Side-chain recognition between a minibinder and an integrase domain protein

The target is an integrase catalytic domain-containing protein from Pseudomonadota.

Target sequence: MAVKESNQRWCSDRFEFRCDNGEKLRVTFALDCCDREALHWAVTAGGFDSETVQDVMLSAVEHRFGNGLPTSPVEWLTDNGSCYRANETRQFARMLGLEPKSTAVRSPESNGIAESFVKTIKRDYISIMPKPDGLTAVKNLAEAFEHYNEWHPHSAQGYRSPREYLRQRASNGLSDNRCLEI

Starting minibinder sequence: DELERIARNLRAGKVTYDQMMRVNVAELLELGMRKRASGELSDAEFARFHLQVVQLLMRKRDARAAEAARRQ

Here is the predicted structure of the unmutated complex.
């Protein structure tokens, strides 16, 4: 996991949680493995489908590149789940300048950054936010993701939040702003 | 045929809402790749077409989201 710059590797995973009324929500997200920004997320009460993943990919590319595409491939890292239908989604990713990568479930190469993010979002945000029903939970989850990006400190970034890290790298131009996760 | 018409409209900036919502974007991009391979599109023309396809995807995503919001 030696990612030293933003837009080298994005990781994606999913998680679920229950609202107080019993509704189950499934969340799919993309995260930059260097600066730790949550690039985009989607929430569904129903089944997971490839269109949802494709929309997250598209929105993440738009977030970082606007109406353009990356000039060199960005890795798109996921766990290799048995129920995952990869071919259509992999072709879609490559159209956007993303290069799909996957790891075996429980492999030593599995993406600990996505696992750490899920742990953080559940522990520090979802567990304490109001979630009486799915509609309220979706609204509050959006606020949680924005708060995470703006304020949640990471020791690997000198206790800066993802957006503080990005702002300082943009204003500083010096190489000493490298990610320290080697 | 219809895929060819949509490709021409995309290059001209004239894709209709109905065309956008119905088109198979993978087939549209594949058509552009065949046109590049045959020489009908230069590499530069294909690169622009590719970006237009991606921008069409963004419009389609936004249109789906707007329709879903109206149903709720």
């Amino acid at each position: 996991m030696a990612v030293k710059e933003s837009n080298q590797r994005w990781c994606s995973d999913r998680f679920e949680f229950r609202c107080d009324n019993g509704e189950k929500l499934r969340v799919t997200f993309a995260l930059d493995c260097c600066d730790r920004e949550a690039l985009h997320w989607a929430v569904t009460a129903g089944g997971f489908d490839s269109e949802t993943v494709q929309d997250v990919m598209l929105s993440a590319v738009e977030h970082r590149f606007g109406n353009g595409l990356p000039t060199s491939p960005v890795e798109w890292l996921t766990d290799n789940g048995s129920c995952y239908r990869a071919n259509e989604t992999r072709q879609f990713a490559r159209m956007l300048g993303l290069e799909p990568k996957s790891t075996a479930v429980r492999s030593p190469e599995s993406n600990g950054i996505a696992e750490s993010f899920v742990k953080t979002i559940k522990r520090d945000y979802i567990s304490i936010m109001p979630k009486p029903d799915g509609l309220t939970a979706v609204k509050n989850l959006a606020e949680a993701f924005e708060h995470y990006n703006e304020w949640h400190p990471h020791s690997a970034q000198g206790y800066r939040s993802p957006r503080e890290y990005l702002r300082q790298r943009a204003s500083n131009g010096l190489s000493d702003n490298r990610c320290l996760e080697i | 045929d219809e895929l060819e018409r949509i490709a021409r409209n995309l290059r001209a900036g004239k894709v209709t809402y109905d065309q956008m919502m119905r088109v198979n974007v993978a087939e549209l991009l594949e058509l552009g790749m065949r046109k590049r391979a045959s020489g009908e599109l230069s590499d530069a023309e294909f690169a622009r077409f590719h970006l237009q396809v991606v921008q069409l995807l963004m419009r389609k995503r936004d249109a789906r989201a707007a329709e879903a919001a109206r149903r709720q």

All structures and binding outcomes here are computed predictions, not experimental measurements.

The first trial makes L57K in the starting design, which serves as the reference until a variant outranks it. Binder L57, on helix 4, rests against target L58, F92 and M95. The variant is predicted to perform far worse than the reference. No reliable bound arrangement emerges, probably because lysine brings a charge into a nonpolar patch.

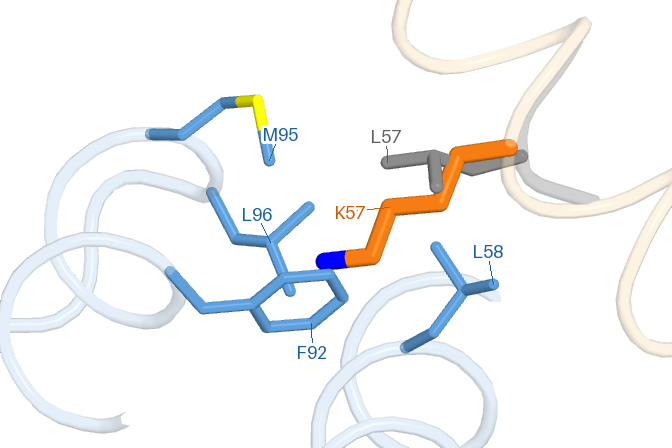
L57K overlaid on the reference pose, with the old side chain gray, the new one orange, and target L58, F92, M95 and L96 blue. These views use one predicted model apiece and draw its polar contacts as dashes; the text counts only contacts that most of the models share.

R61N replaces a helix 4 arginine that touches target L58, hydrogen-bonds to S59 and forms a salt bridge with E62. The complex is expected to form much less readily. Asparagine keeps only the L58 contact, and binder R64 stops packing against target E51. The short, neutral amide apparently cannot replace arginine's reach or charge.

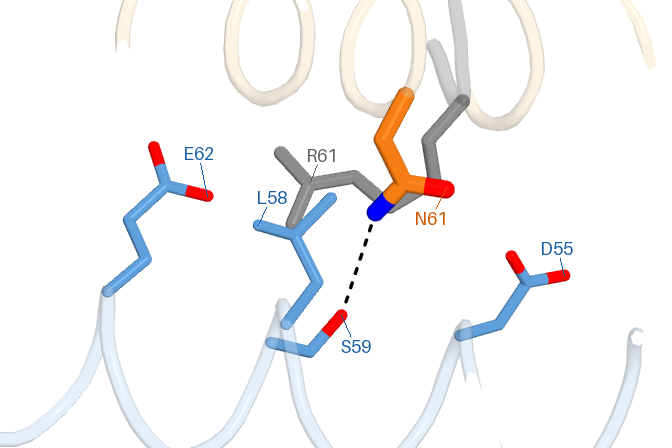
R61N beside target D55, L58, S59 and E62.

R64H alters a helix 4 residue that lies against target E51 and forms salt bridges with E51 and D55. Predicted binding is far weaker than for the reference. The binder's placement becomes uncertain, plausibly because histidine, shorter and mostly uncharged, pairs poorly with these carboxylates.

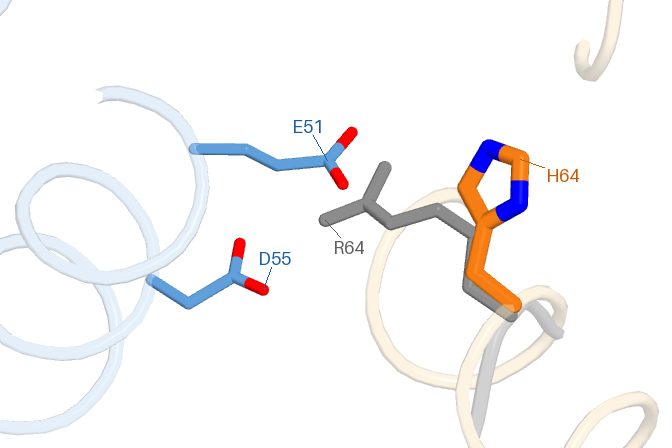
R64H overlaid on the reference pose near target E51 and D55.

V54R changes a helix 4 valine nestled against target L69 and L96. In the prediction, the mutation seems to hurt badly. No dependable complex is obtained, and a long, charged side chain is probably hard to accommodate against these leucines.

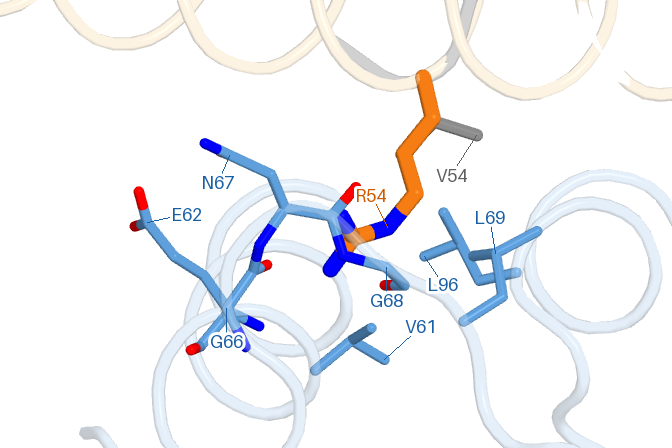
V54R overlaid on the reference pose near target E62, L69 and L96.

L57V puts valine in place of the binder leucine that meets target L58, F92 and M95. The variant fares far worse than the reference in the calculation. Its contacts cannot be assigned with confidence, but nonpolar character alone appears insufficient. Valine has less reach than leucine, and its branching next to the backbone suits a helix less well.

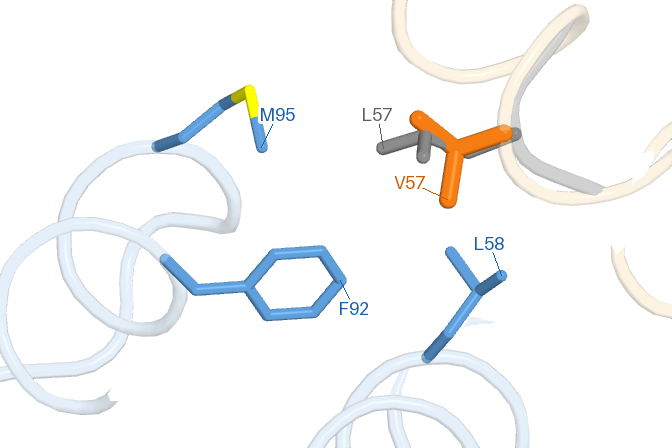
L57V overlaid on the reference pose near target L58, F92 and M95.

M58Y exchanges a helix 4 methionine that lies against target L58 and E62. The complex is predicted to form about as readily, and the reference keeps methionine. Tyrosine preserves that packing and hydrogen-bonds to the backbone of target G66, while binder Q55 loses its hydrogen bond to the backbone of target N67. The gain and loss along this loop may cancel.

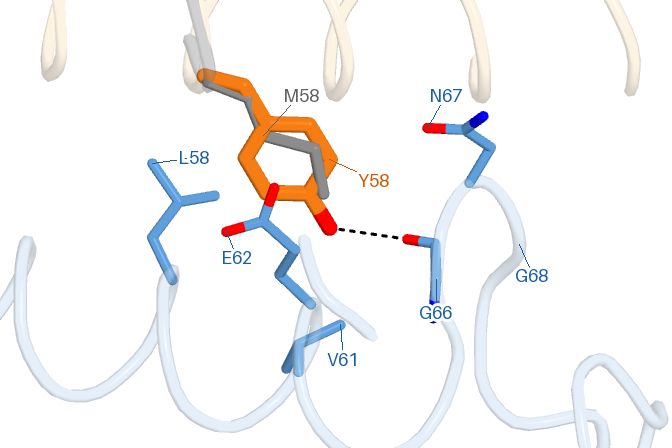
M58Y beside target L58, E62, G66 and N67.

R64I substitutes isoleucine for the binder arginine paired with target E51 and D55. The variant is modelled as binding much less tightly than the reference. It has no well-defined position on the target, which is consistent with a hydrocarbon side chain offering nothing to balance the acidic patch.

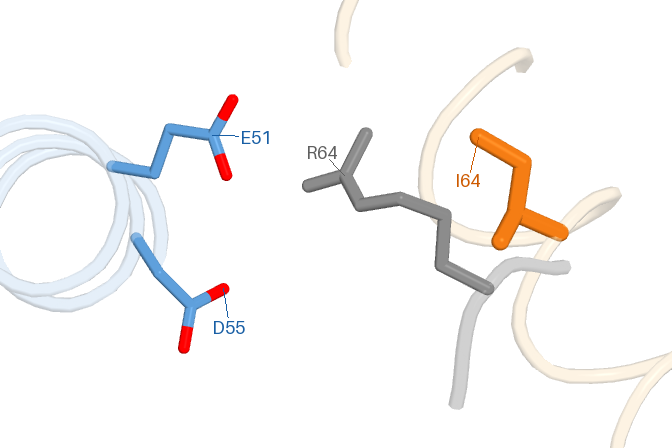
R64I beside target E51 and D55.

L51E changes the helix 4 leucine that covers target loop residues G68 and L69. The mutation appears to do considerable harm to predicted binding. No trustworthy interface results. Glutamate probably removes nonpolar cover from the loop and is costly to withdraw from water.

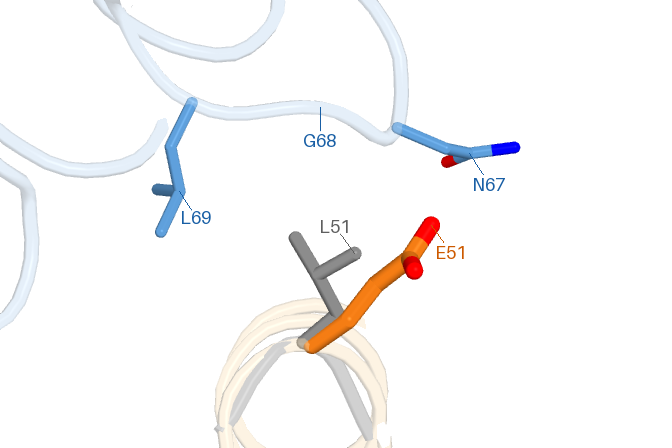
L51E overlaid on the reference pose near target N67, G68 and L69.

H50F replaces a helix 4 histidine that touches target L69 and M95 and hydrogen-bonds to the M95 backbone. Computed performance falls far below that of the reference. The bound geometry is unresolved, but phenylalanine supplies a ring without a hydrogen-bonding group, so loss of the backbone bond is a likely cause.

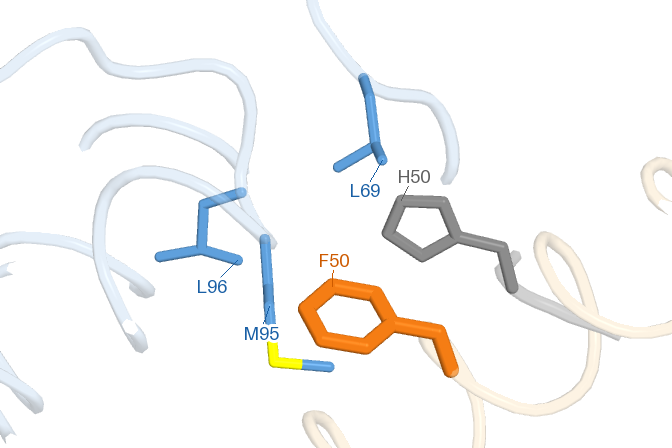
H50F beside target L69, M95 and L96.

L57F introduces an aromatic ring where the binder's leucine contacts target L58, F92 and M95. The complex is expected to assemble far less readily. No convincing fit is found, perhaps because the ring is too bulky. Taken with lysine and valine, this suggests a site that selects for shape as well as hydrophobicity.

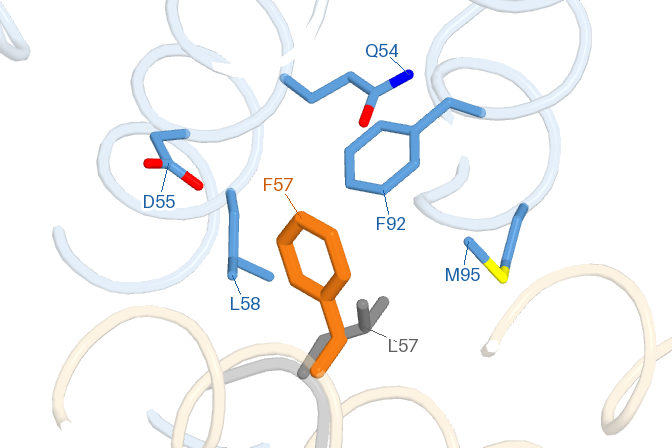
L57F overlaid on the reference pose near target L58, F92 and M95.

L29W alters a helix 3 leucine that leans on target M95. The variant is predicted to bind more tightly and becomes the reference. Tryptophan still contacts M95 and recruits no new partner, so the contacts alone do not explain the gain. Its broad ring may cover the methionine more fully.

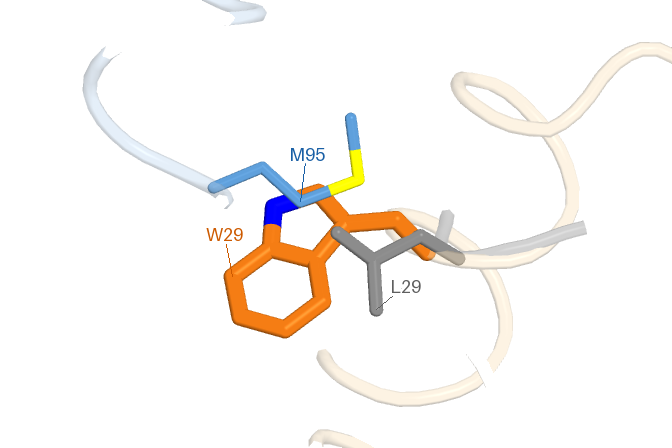
L29W beside target M95.

L57F is now tried with binder W29 in place, again replacing the leucine that meets target L58, F92 and M95. The mutation seems strongly detrimental in the prediction. The binder again lacks a reliable placement, suggesting that the helix 3 tryptophan does not ease the fit of a ring here.

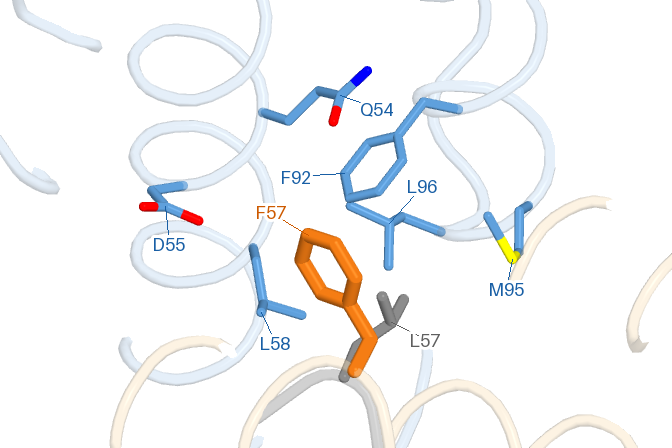
L57F overlaid on the pose of the W29 reference, near target L58, F92, M95 and L96.

A26V enlarges a helix 3 alanine that has no consistent contact with the target. The variant is predicted to outperform the reference and takes its place, carrying both V26 and W29. Valine packs against target F92 and M95. Binder W29 now also reaches target R94, while binder L57 loses contact with target M95. The added methyl groups probably fill space beside the hydrophobic patch that alanine leaves empty.

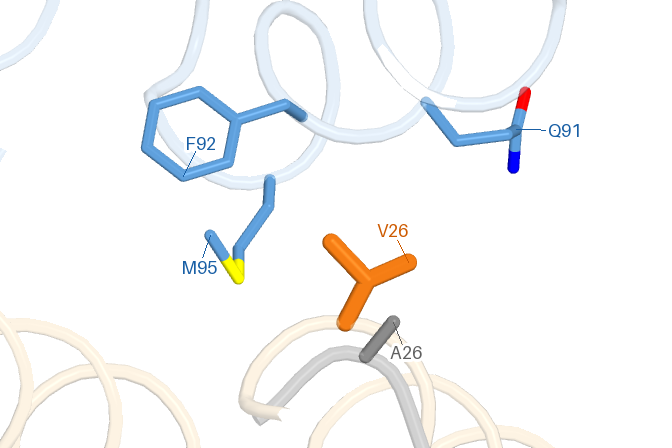
A26V beside target Q91, F92 and M95.

E30R reverses the charge of a helix 3 glutamate that only grazes target Q91. The modelled complex forms much less readily. Arginine both hydrogen-bonds to Q91 and packs against it, so the contacts do not account for the loss. The reversal might disturb the binder's own charge balance or create repulsion with target R94.

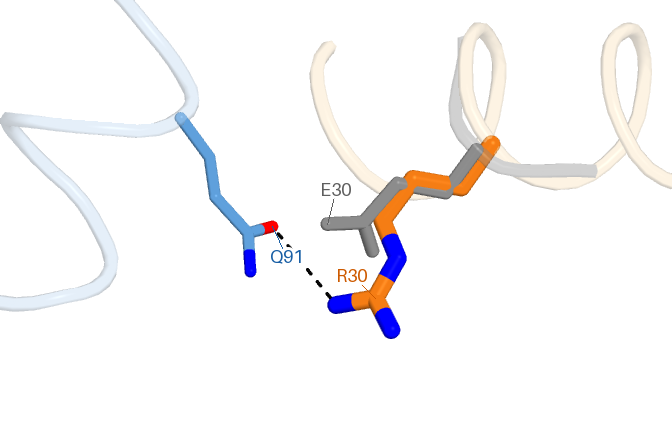
E30R beside target Q91.

V26R replaces the binder valine seated against target F92 and M95. Computed binding is far weaker than for the reference. Arginine merely brushes target Q91, binder V25 loses contact with target M95, and binder R64 loses its salt bridge to target E51. The large, charged group probably cannot occupy the valine's niche and unsettles the wider interface.

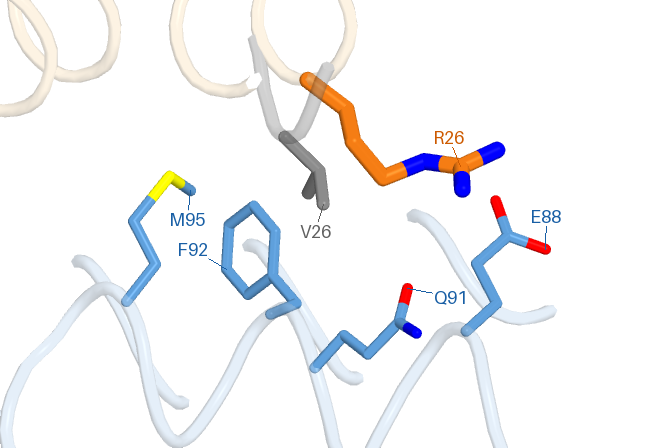
V26R beside target E88, Q91, F92 and M95.

V54E places a carboxylate where the binder's valine touches target L69 and L96. The mutation seems to damage predicted binding severely. No credible docking arrangement remains. Since arginine is also disfavored here, the likely difficulty is burying a longer, charged side chain of either sign.

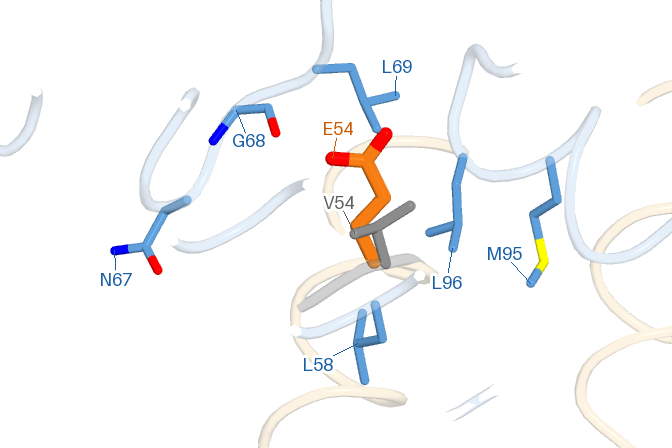
V54E overlaid on the reference pose near target L58, L69, M95 and L96.

R64Y puts tyrosine in place of the binder arginine that forms salt bridges with target E51 and D55. The variant is predicted to do far worse than the reference. Its mode of binding is uncertain. As with histidine and isoleucine, the simplest explanation is the loss of a positive charge on a long, flexible side chain.

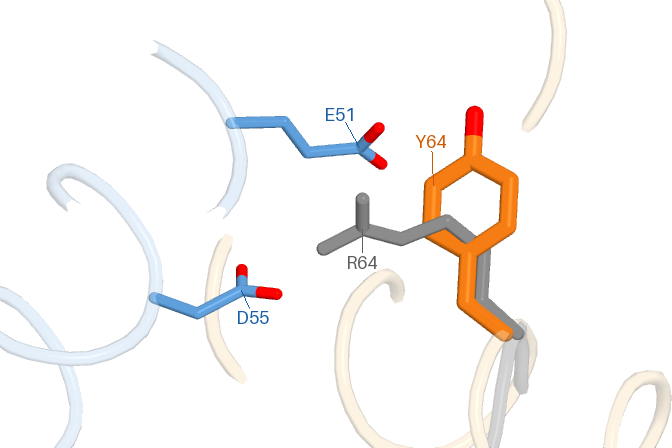
R64Y overlaid on the reference pose near target E51 and D55.

The best design of the series combines A26V and L29W. It ranks far above the starting design in predicted binding, and its interface is modelled with confidence.

Final sequence: DELERIARNLRAGKVTYDQMMRVNVVELWELGMRKRASGELSDAEFARFHLQVVQLLMRKRDARAAEAARRQ

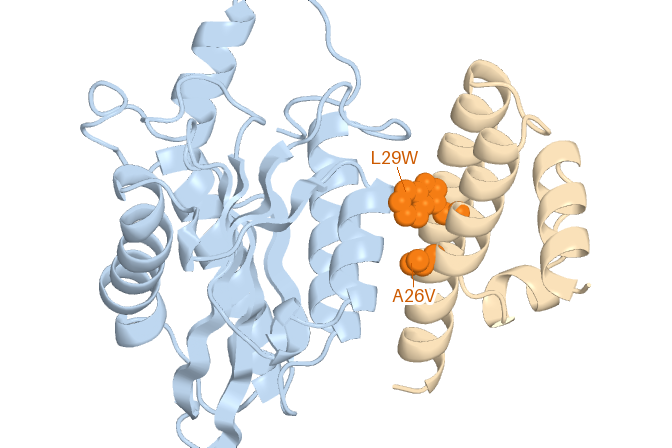
The final complex, with the target pale blue, the binder pale orange, and binder V26 and W29 as orange spheres.

The predictions favor a binder that covers the target's hydrophobic surface with closely fitted nonpolar side chains. On helix 4, this means leucine at 57 against target L58 and F92, valine at 54 against target L69 and L96, and leucine at 51 over target G68 and L69. On helix 3, V25, V26 and W29 gather around target M95, with valine preferred to alanine at 26 and tryptophan to leucine at 29.

Around this core, the favored polar groups are histidine at 50, bonded to the backbone of target M95, arginine at 61 for target S59 and E62, and arginine at 64 for target E51 and D55. Binder position 58 accepts methionine or tyrosine about equally. The predictions argue against charge at binder positions 26, 51, 54 and 57, valine or phenylalanine at 57, phenylalanine at 50, and giving up either arginine. They also disfavor arginine in place of binder E30, even though it adds a hydrogen bond to the target.